# Side-chain edits to a minibinder against an AsnC/Lrp ligand binding domain

A binder for this site had to cover a stretch of β-strands and loops where aliphatic and aromatic side chains lay among charged groups, hydroxyls and exposed backbone. Burying such a surface shields nonpolar groups from water, but also takes water from polar groups that then need new partners. The target was an AsnC/Lrp ligand binding domain-containing transcription regulator from unclassified Theionarchaea, and the sequence used may represent one domain of it.

Target sequence: MSFVSKCFENVHQILGIKVEPGTEDQIKKELKKAKEVAAVYTSLGEYDIIALLDIEDSKELTDFVVNKVRNLKGVIDTRTTLIKK

Starting minibinder, 66 residues: PSPEEEEEGLELARHIVEISKMIESLRERRNLVEEILRMVRLPPRARRILERRLEIIRREIEAEDQ

The predicted pose of the binder on its target:
Amino acid sequence: MSFVSKCFENVHQILGIKVEPGTEDQIKKELKKAKEVAAVYTSLGEYDIIALLDIEDSKELTDFVVNKVRNLKGVIDTRTTLIKK
Amino acid sequence: PSPEEEEEGLELARHIVEISKMIESLRERRNLVEEILRMVRLPPRARRILERRLEIIRREIEAEDQ
Repeated sequence: MSFVSKCFENVHQILGIKVEPGTEDQIKKELKKAKEVAAVYTSLGEYDIIALLDIEDSKELTDFVVNKVRNLKGVIDTRTTLIKK
Repeated sequence: PSPEEEEEGLELARHIVEISKMIESLRERRNLVEEILRMVRLPPRARRILERRLEIIRREIEAEDQ
């Protein structure tokens, strides 16, 4: 079985998300529905969820983070890391 | 770590390695991997994957500087 290496070519951001305890599964479920999200992972440490984002436009990124992610019930804070390609 | 946490950590680590290969600048590759290692507490196997990737990038930077 060969490893498929073509995933995530279009990932432009990594989003760390801190959430209220017990809201992780629901928030991951909501994020997986969003077209902007390529992958979602559970994390231990400062951030509870890591999301890989595929957003080329900076205004769209700000809108997604501020108006979608931070409005999900249970989200306390976010941190965006930009990937320079 | 639970089996689910270990698998998700391995997936994240592998994907970060792949993303780092798509970045042209060696210093930006290093910065990405270092950021993830600082920000995320990974299960041991996943952490080793990123630590090995970081070693490779650091050696490439040293070679370029010579």

Binding was never measured, and all structures and outcomes described here were computed predictions. Each variant was made from the working design, the best one up to that point, and compared with it.

## E35D

Binder Glu35, in helix 2, formed a salt bridge with target Arg79 and a hydrogen bond to target Thr81. Following E35D, the binder was predicted to bind less tightly. No reliable placement emerged for the variant. Aspartate keeps the charge but is one methylene shorter, so it probably reached these partners poorly.

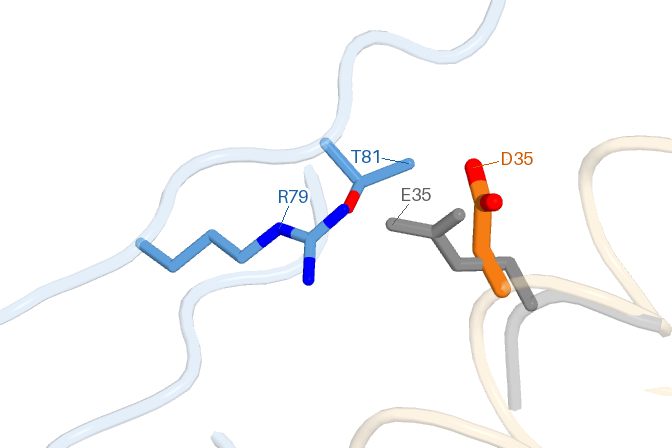
E35D is shown with target Arg79 and Thr81, with the old side chain gray, the new one orange and target residues blue. Throughout, dashed lines are the polar contacts of just the one model drawn; only those that persist from model to model count as bonds in the text.

## E5M/E8Y

In helix 1, binder Glu5 grazed target Leu44, while binder Glu8 paired with target Lys28 and hydrogen-bonded to the backbone and side chain of target Thr42. E5M/E8Y was evaluated, and its predicted effect on binding was unfavorable. The bound arrangement was uncertain. Loss of the Glu8 carboxylate was a plausible cause, although the edits were not separated.

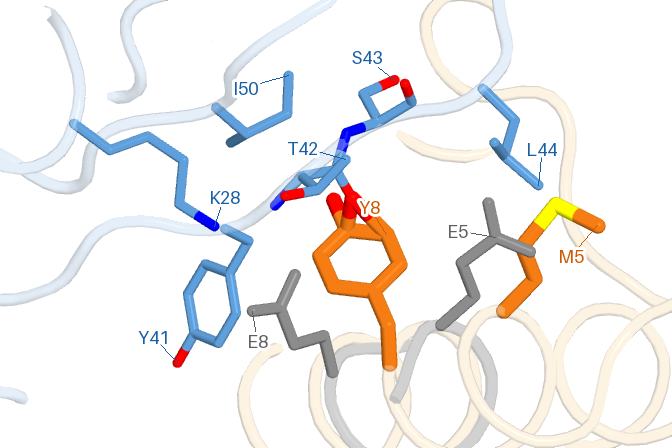
E8Y and E5M are shown with target Lys28, Tyr41, Thr42 and Leu44.

## I19E/E35K/V40L

Binder Ile19 lay against target Phe8, Val11 and Ile83, binder Glu35 engaged target Arg79 and Thr81, and binder Val40 rested on target Ile50. With I19E/E35K/V40L, the binder ranked below the working design in predicted binding. Its contacts could not be assigned. Either a carboxylate in a nonpolar patch or a lysine facing arginine could have been responsible.

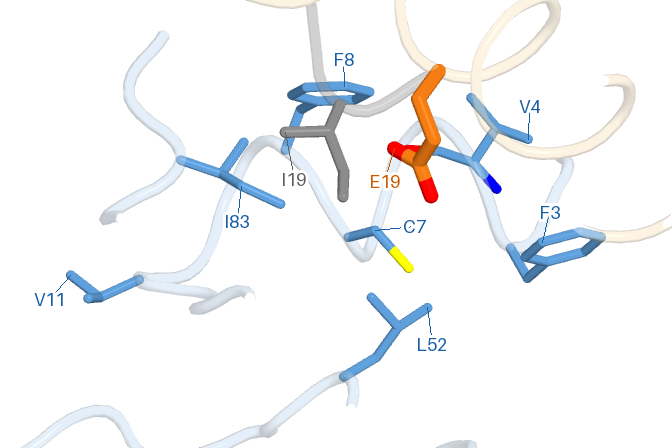
I19E is shown with target residues including Phe8, Val11, Leu52 and Ile83.

## N31R/R41E

Binder Asn31, in helix 2, had no persistent partner, while binder loop residue Arg41 lay against target Leu44 and shared a backbone hydrogen bond with it. When N31R/R41E was introduced, predicted binding improved, and both edits were carried forward. Arg31 hydrogen-bonded to the backbone of target Leu82, and Glu41 kept the contacts of its predecessor. The longer reach of arginine at position 31 offered a likely explanation, though this variant did not isolate it.

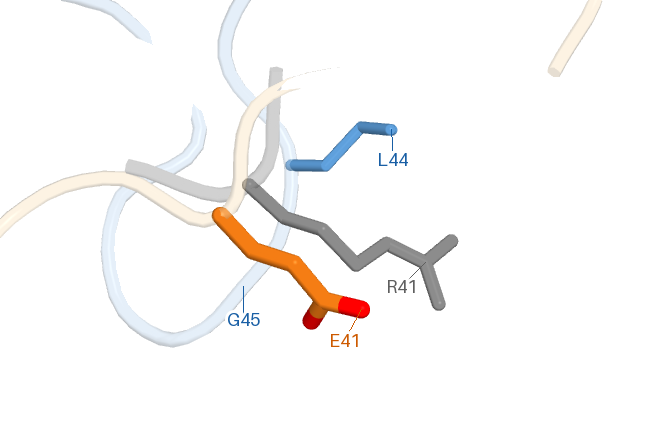
R41E is shown with target Leu44 and Gly45.

## L12A/L32F

Binder Leu12, in helix 1, packed against target Tyr41 and Ile50, and binder Leu32, in helix 2, lightly touched target Ile14 and Ile83. When L12A/L32F was applied, contact with the target was expected to weaken greatly. No dependable complex was obtained. Alanine may have left a nonpolar cavity, and phenylalanine may have crowded its surroundings.

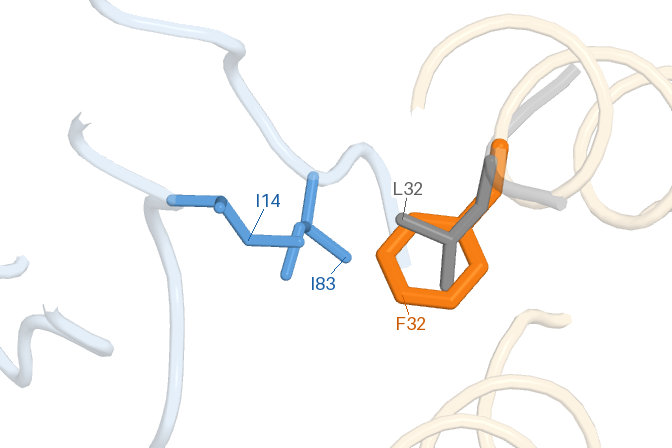
L32F is shown with target Ile14 and Ile83, with the variant laid onto the earlier design's pose.

## E8F/H15Y/I23A

Binder Glu8 held target Lys28 and Thr42. Binder His15, also in helix 1, contacted target Phe8 and Tyr41 and hydrogen-bonded to the latter, while binder loop residue Ile23 covered target Ile83. Following E8F/H15Y/I23A, the binder was predicted to bind far less tightly. Its position was unresolved. The edits removed a charge, enlarged a ring and trimmed a nonpolar side chain, and any of these could have contributed.

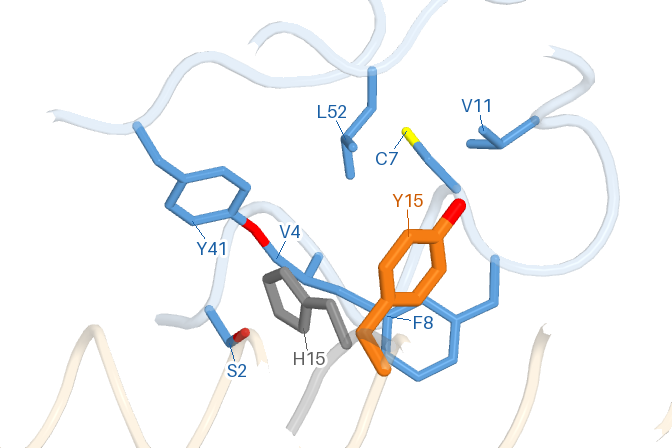
H15Y is shown with target residues including Phe8, Val11, Tyr41 and Leu52.

## E24M/E28D/E41K

Binder Glu24, in a loop, brushed target Lys85, binder Glu28, in helix 2, lay against target Lys84, and binder Glu41 bonded to the backbone of target Leu44. E24M/E28D/E41K was assessed, and the prediction was unfavorable. No trustworthy contacts emerged. Removing one acid and shortening another may have reduced attraction to the target's terminal lysines.

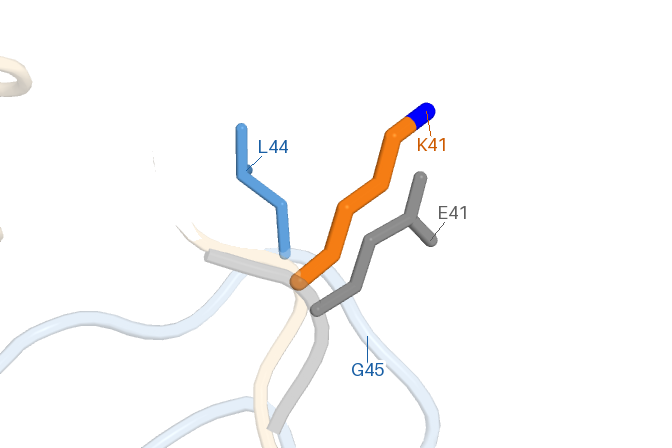
E41K is shown with target Leu44 and Gly45.

## E5K/E8F

Binder Glu5 now rested on target Leu44, and binder Glu8 retained its bonds to target Lys28 and Thr42. With E5K/E8F, the binder was predicted to rank below the working design. The binding geometry was unsettled. Phenylalanine cannot replace the polar bonds of glutamate, which probably mattered, although the added lysine might also have been unfavorable.

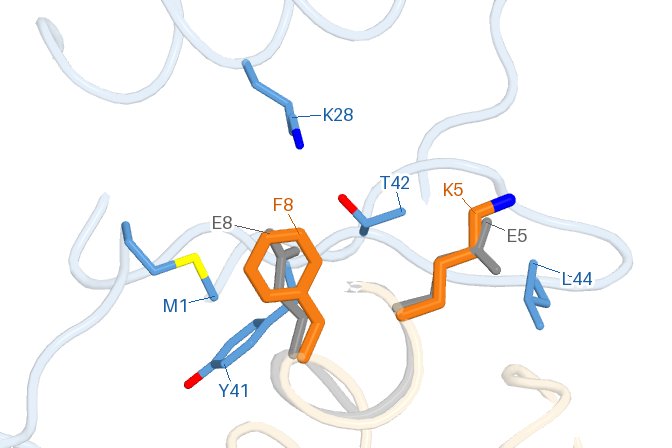
E8F and E5K are shown with target Lys28, Tyr41, Thr42 and Leu44.

## E8T/I19T/I23G

Binder Glu8 bonded to target Lys28 and Thr42, while binder Ile19 and Ile23 between them covered target Phe8, Val11 and Ile83. When E8T/I19T/I23G was introduced, modelled binding was greatly weakened. The binder could not be placed reliably. All the replacements were smaller, so the variant probably gave up nonpolar burial along with the salt bridge, and glycine may have loosened the loop.

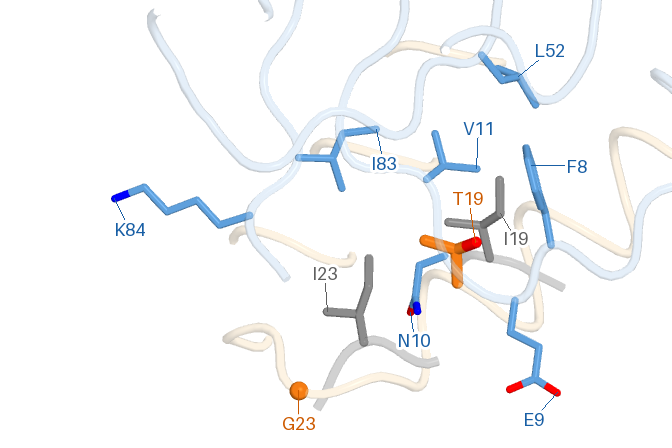
I19T and I23G are shown with target residues including Phe8, Val11 and Ile83.

## H15R

Binder His15 sat against target Phe8 and Tyr41, with a hydrogen bond to the tyrosine. When H15R was applied, contact with the target was predicted to weaken. Arg15 kept only the packing against target Phe8, and binder Glu35 lost its hydrogen bond to target Thr81. In this background, the longer side chain apparently failed to engage the tyrosine and may have shifted the binder.

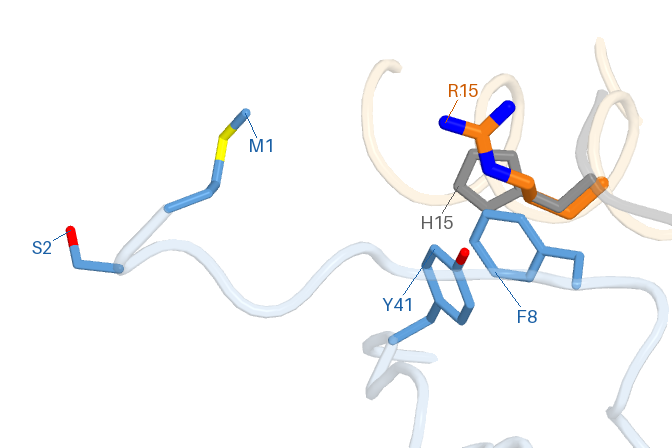
H15R is shown with target Met1, Ser2, Phe8 and Tyr41.

## I19L/V40Y

Binder Ile19 occupied the patch formed by target Phe8, Val11 and Ile83, and binder loop residue Val40 touched target Ile50. Following I19L/V40Y, the binder was expected to bind about as tightly as the working design, and the edits were not kept. Leu19 covered the same patch, and Tyr40 reached target Gly16 and Tyr47 as well as Ile50. Binder Glu5, however, lost contact with target Leu44. Both positions seemed to tolerate other largely nonpolar side chains, without a net gain.

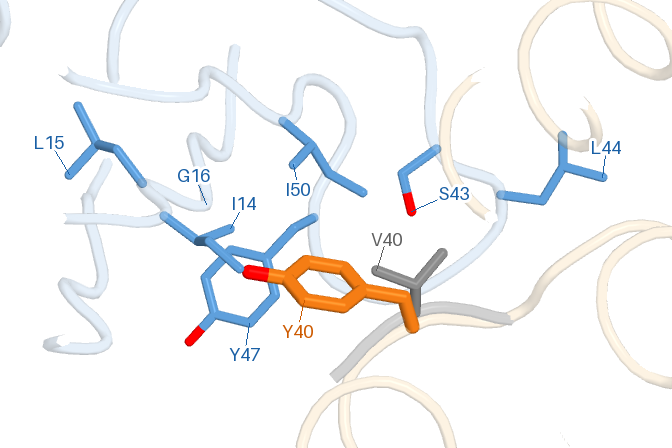
V40Y is shown with target residues including Gly16, Tyr47 and Ile50.

## E35D in the N31R/R41E background

Binder Glu35 still paired with target Arg79, and both packed against and hydrogen-bonded to target Thr81. E35D was evaluated in this background, and its predicted effect was strongly unfavorable. Again, no reliable complex emerged. Because the edit stood alone and preserved charge, the two tests suggested that side-chain length mattered here.

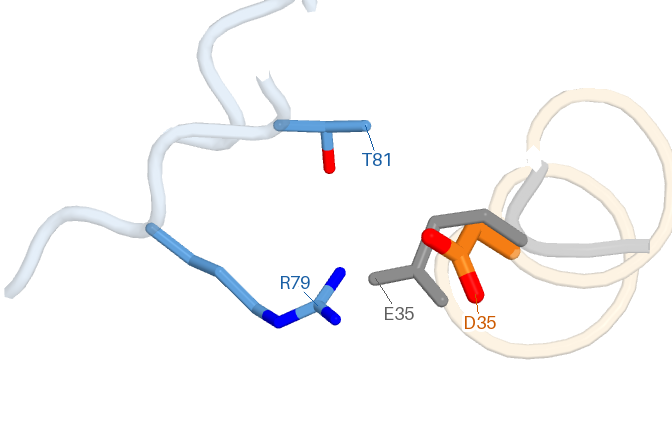
E35D is shown with target Arg79 and Thr81.

## E11L/E18F/L32Y

In helix 1, binder Glu11 grazed target Tyr41 and binder Glu18 had no lasting contact, while binder Leu32 skimmed target Ile14 and Ile83. With E11L/E18F/L32Y, the binder ranked far below the working design in predicted binding. Its placement was uncertain, and the slight original contacts did not explain the loss. Both variants with an aromatic residue at position 32 fared very poorly, hinting at crowding, but neither isolated that edit.

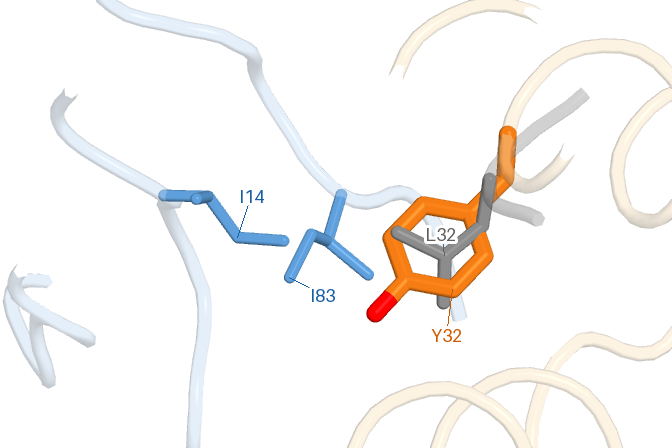
L32Y is shown with target Ile14 and Ile83.

## E8D/H15T/V40Q

Binder Glu8 engaged target Lys28 and Thr42, binder His15 met target Phe8 and Tyr41, and binder Val40 lay on target Ile50. When E8D/H15T/V40Q was introduced, computed binding was sharply weakened. The new contacts remained undefined. Shorter side chains at positions 8 and 15 may have missed their partners, while glutamine brought a polar amide to a nonpolar contact.

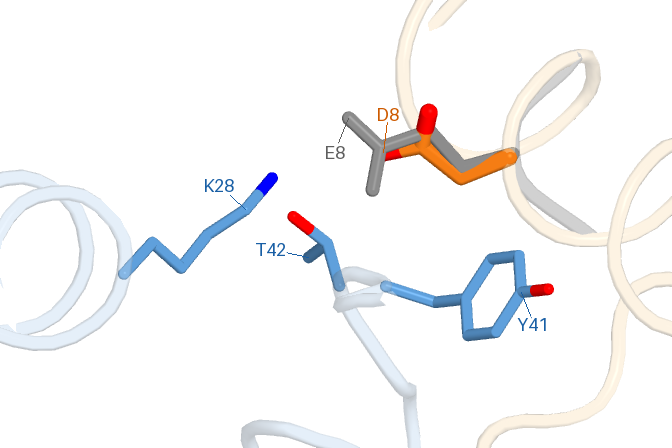
E8D is shown with target Lys28, Tyr41 and Thr42, with the variant laid onto the earlier design's pose.

## E5L

Binder Glu5, near the start of helix 1, lay against target Leu44. When E5L was applied, contact with the target was predicted to strengthen greatly, and the variant became the working design. Leu5 packed against target Thr42 and Leu44, and binder Glu24 gained a backbone-to-backbone hydrogen bond with target Lys85. Replacing a carboxylate probably made this surface less costly to bury. The earlier E5M also removed that charge, but the accompanying E8Y may have masked any benefit.

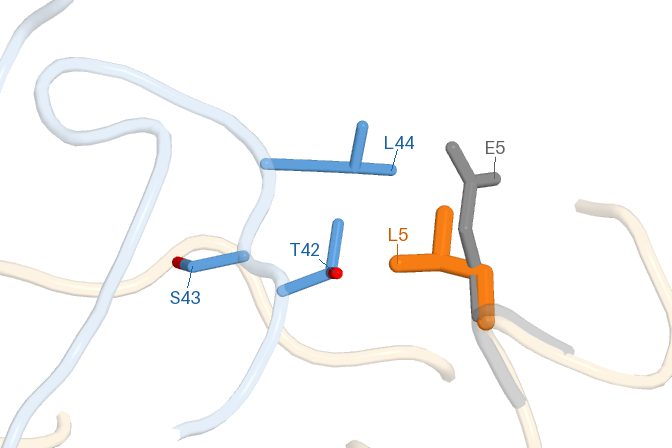
E5L is shown with target Thr42, Ser43 and Leu44.

## H15R/M22W/L26S

Binder His15 touched target Phe8 and hydrogen-bonded to target Tyr41. Binder Met22, at the end of helix 1, contacted target Phe8 and Glu9, and binder Leu26, in helix 2, had no stable target partner. Following H15R/M22W/L26S, the binder was predicted to bind more tightly, and all three edits were carried forward.

Arg15 now kept the bond to target Tyr41 and packed against target Phe8 and Leu52. Trp22 lay on target Glu9, and Ser26 made no regular contact. H15R alone had been unfavorable earlier, so Leu5 or the accompanying edits may have let arginine settle differently. No single edit could be credited.

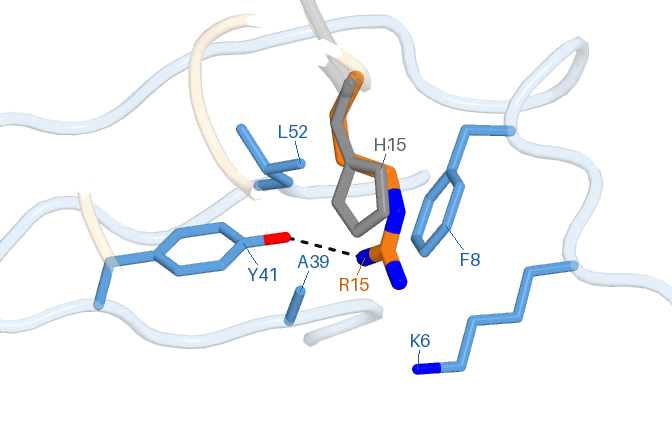
H15R is shown with target Lys6, Phe8, Ala39, Tyr41 and Leu52.

## L5H/I36V

Binder Leu5 covered target Thr42 and Leu44, and binder Ile36, in helix 2, met target Ile14. L5H/I36V was evaluated, and its predicted effect was about neutral, so the working design was retained. His5 kept contact with target Leu44, Val36 only grazed target Ile14, and binder Glu8 lost its packing against target Thr42. This tolerance of thinner packing suggested that E5L may have helped largely by removing the acid.

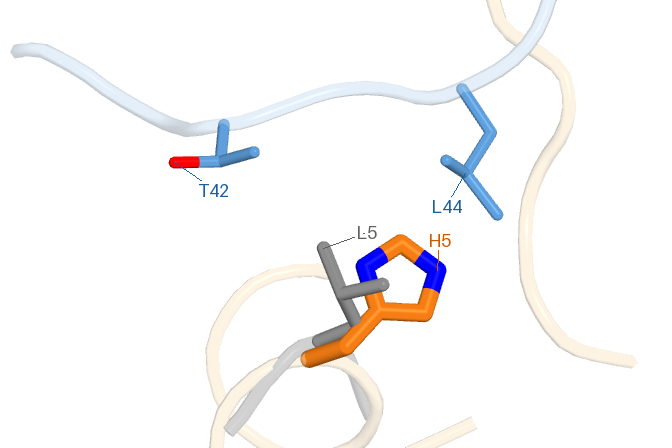
L5H is shown with target Thr42 and Leu44.

## E41R

Binder Glu41 lay against target Leu44, with a hydrogen bond between their backbones. With E41R, the binder was predicted to rank alongside the working design, and Glu41 was retained. Arg41 made the same contacts, while binder Arg38 came near the like-charged target Arg79 without evident cost. A backbone bond would be expected to tolerate either charge. The result also pointed to N31R as the likelier source of the gain from N31R/R41E.

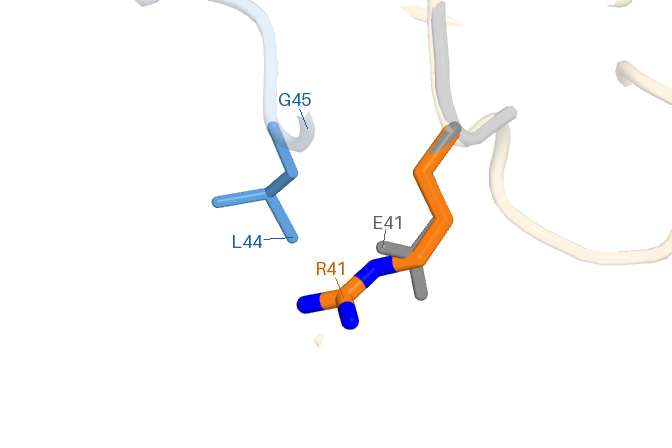
E41R is shown with target Leu44 and Gly45.

## R15E/I23L

Binder Arg15 contacted target Phe8 and Leu52 and hydrogen-bonded to target Tyr41, while binder Ile23 rested on target Ile83. When R15E/I23L was introduced, predicted binding was greatly weakened. Glu15 kept the same partners and Leu23 touched target Ile83 and Lys85, but binder Glu24 lost its backbone bond to that lysine. The contacts changed little for so large an effect. The lost bond, or the cost of burying a carboxylate among nonpolar groups, may have contributed.

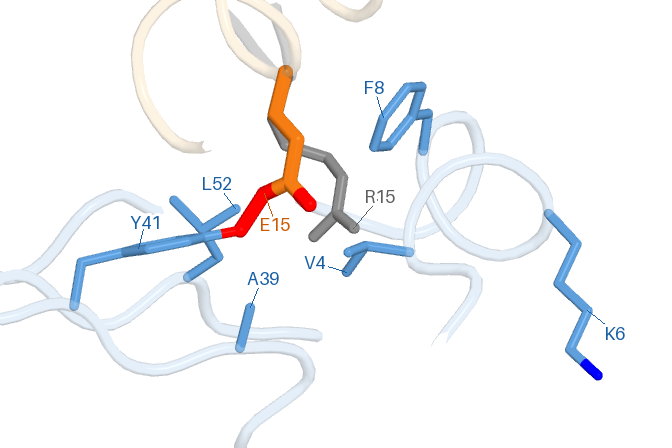
R15E is shown with target residues including Lys6, Phe8, Tyr41 and Leu52.

## E5L/H15R/M22W/L26S/N31R/R41E

The best design overall carried these six edits. It ranked far above the starting design in predicted binding, and its interface was modelled with confidence.

Final sequence: PSPELEEEGLELARRIVEISKWIESSRERRRLVEEILRMVELPPRARRILERRLEIIRREIEAEDQ

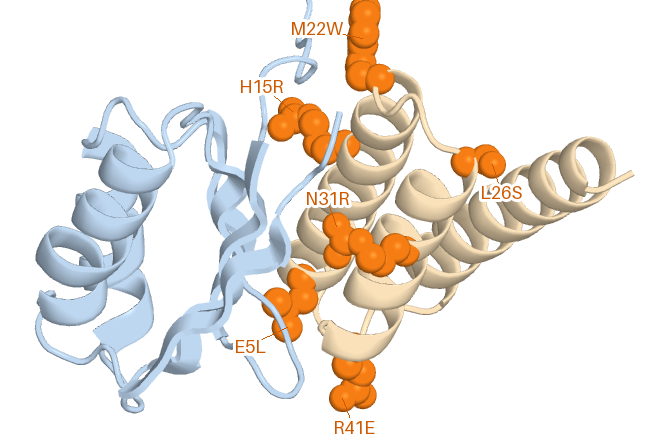
The final complex is shown with the target pale blue, the binder pale orange and the side chains that differ from the start as orange spheres.

## What the predictions favored

Along binder helix 1, the predictions favored leucine over glutamate at position 5, beside target Thr42 and Leu44, with histidine also tolerated. They favored keeping Glu8 for target Lys28 and Thr42, Leu12 for target Tyr41 and Ile50, and aliphatic residues at positions 19 and 23 for the patch around target Ile83, although those positions were edited only in combinations. Position 15 suited histidine or, depending on background, arginine, when it hydrogen-bonded to target Tyr41.

In helix 2, the predictions favored the full length of Glu35 opposite target Arg79 and Thr81, and probably Arg31 for the backbone of target Leu82. Nonpolar binder residues 36, 39 and 40 covered target Ile14, Tyr47 and Ile50. Binder positions 24 and 41 bonded through their backbones to target Lys85 and Leu44, and position 41 accepted glutamate or arginine.

The clearest edit to avoid was shortening binder Glu35. Combined edits also argued against replacing Glu8, trimming Leu12 or Ile23, placing acids at positions 15 or 19, and putting an aromatic ring at position 32.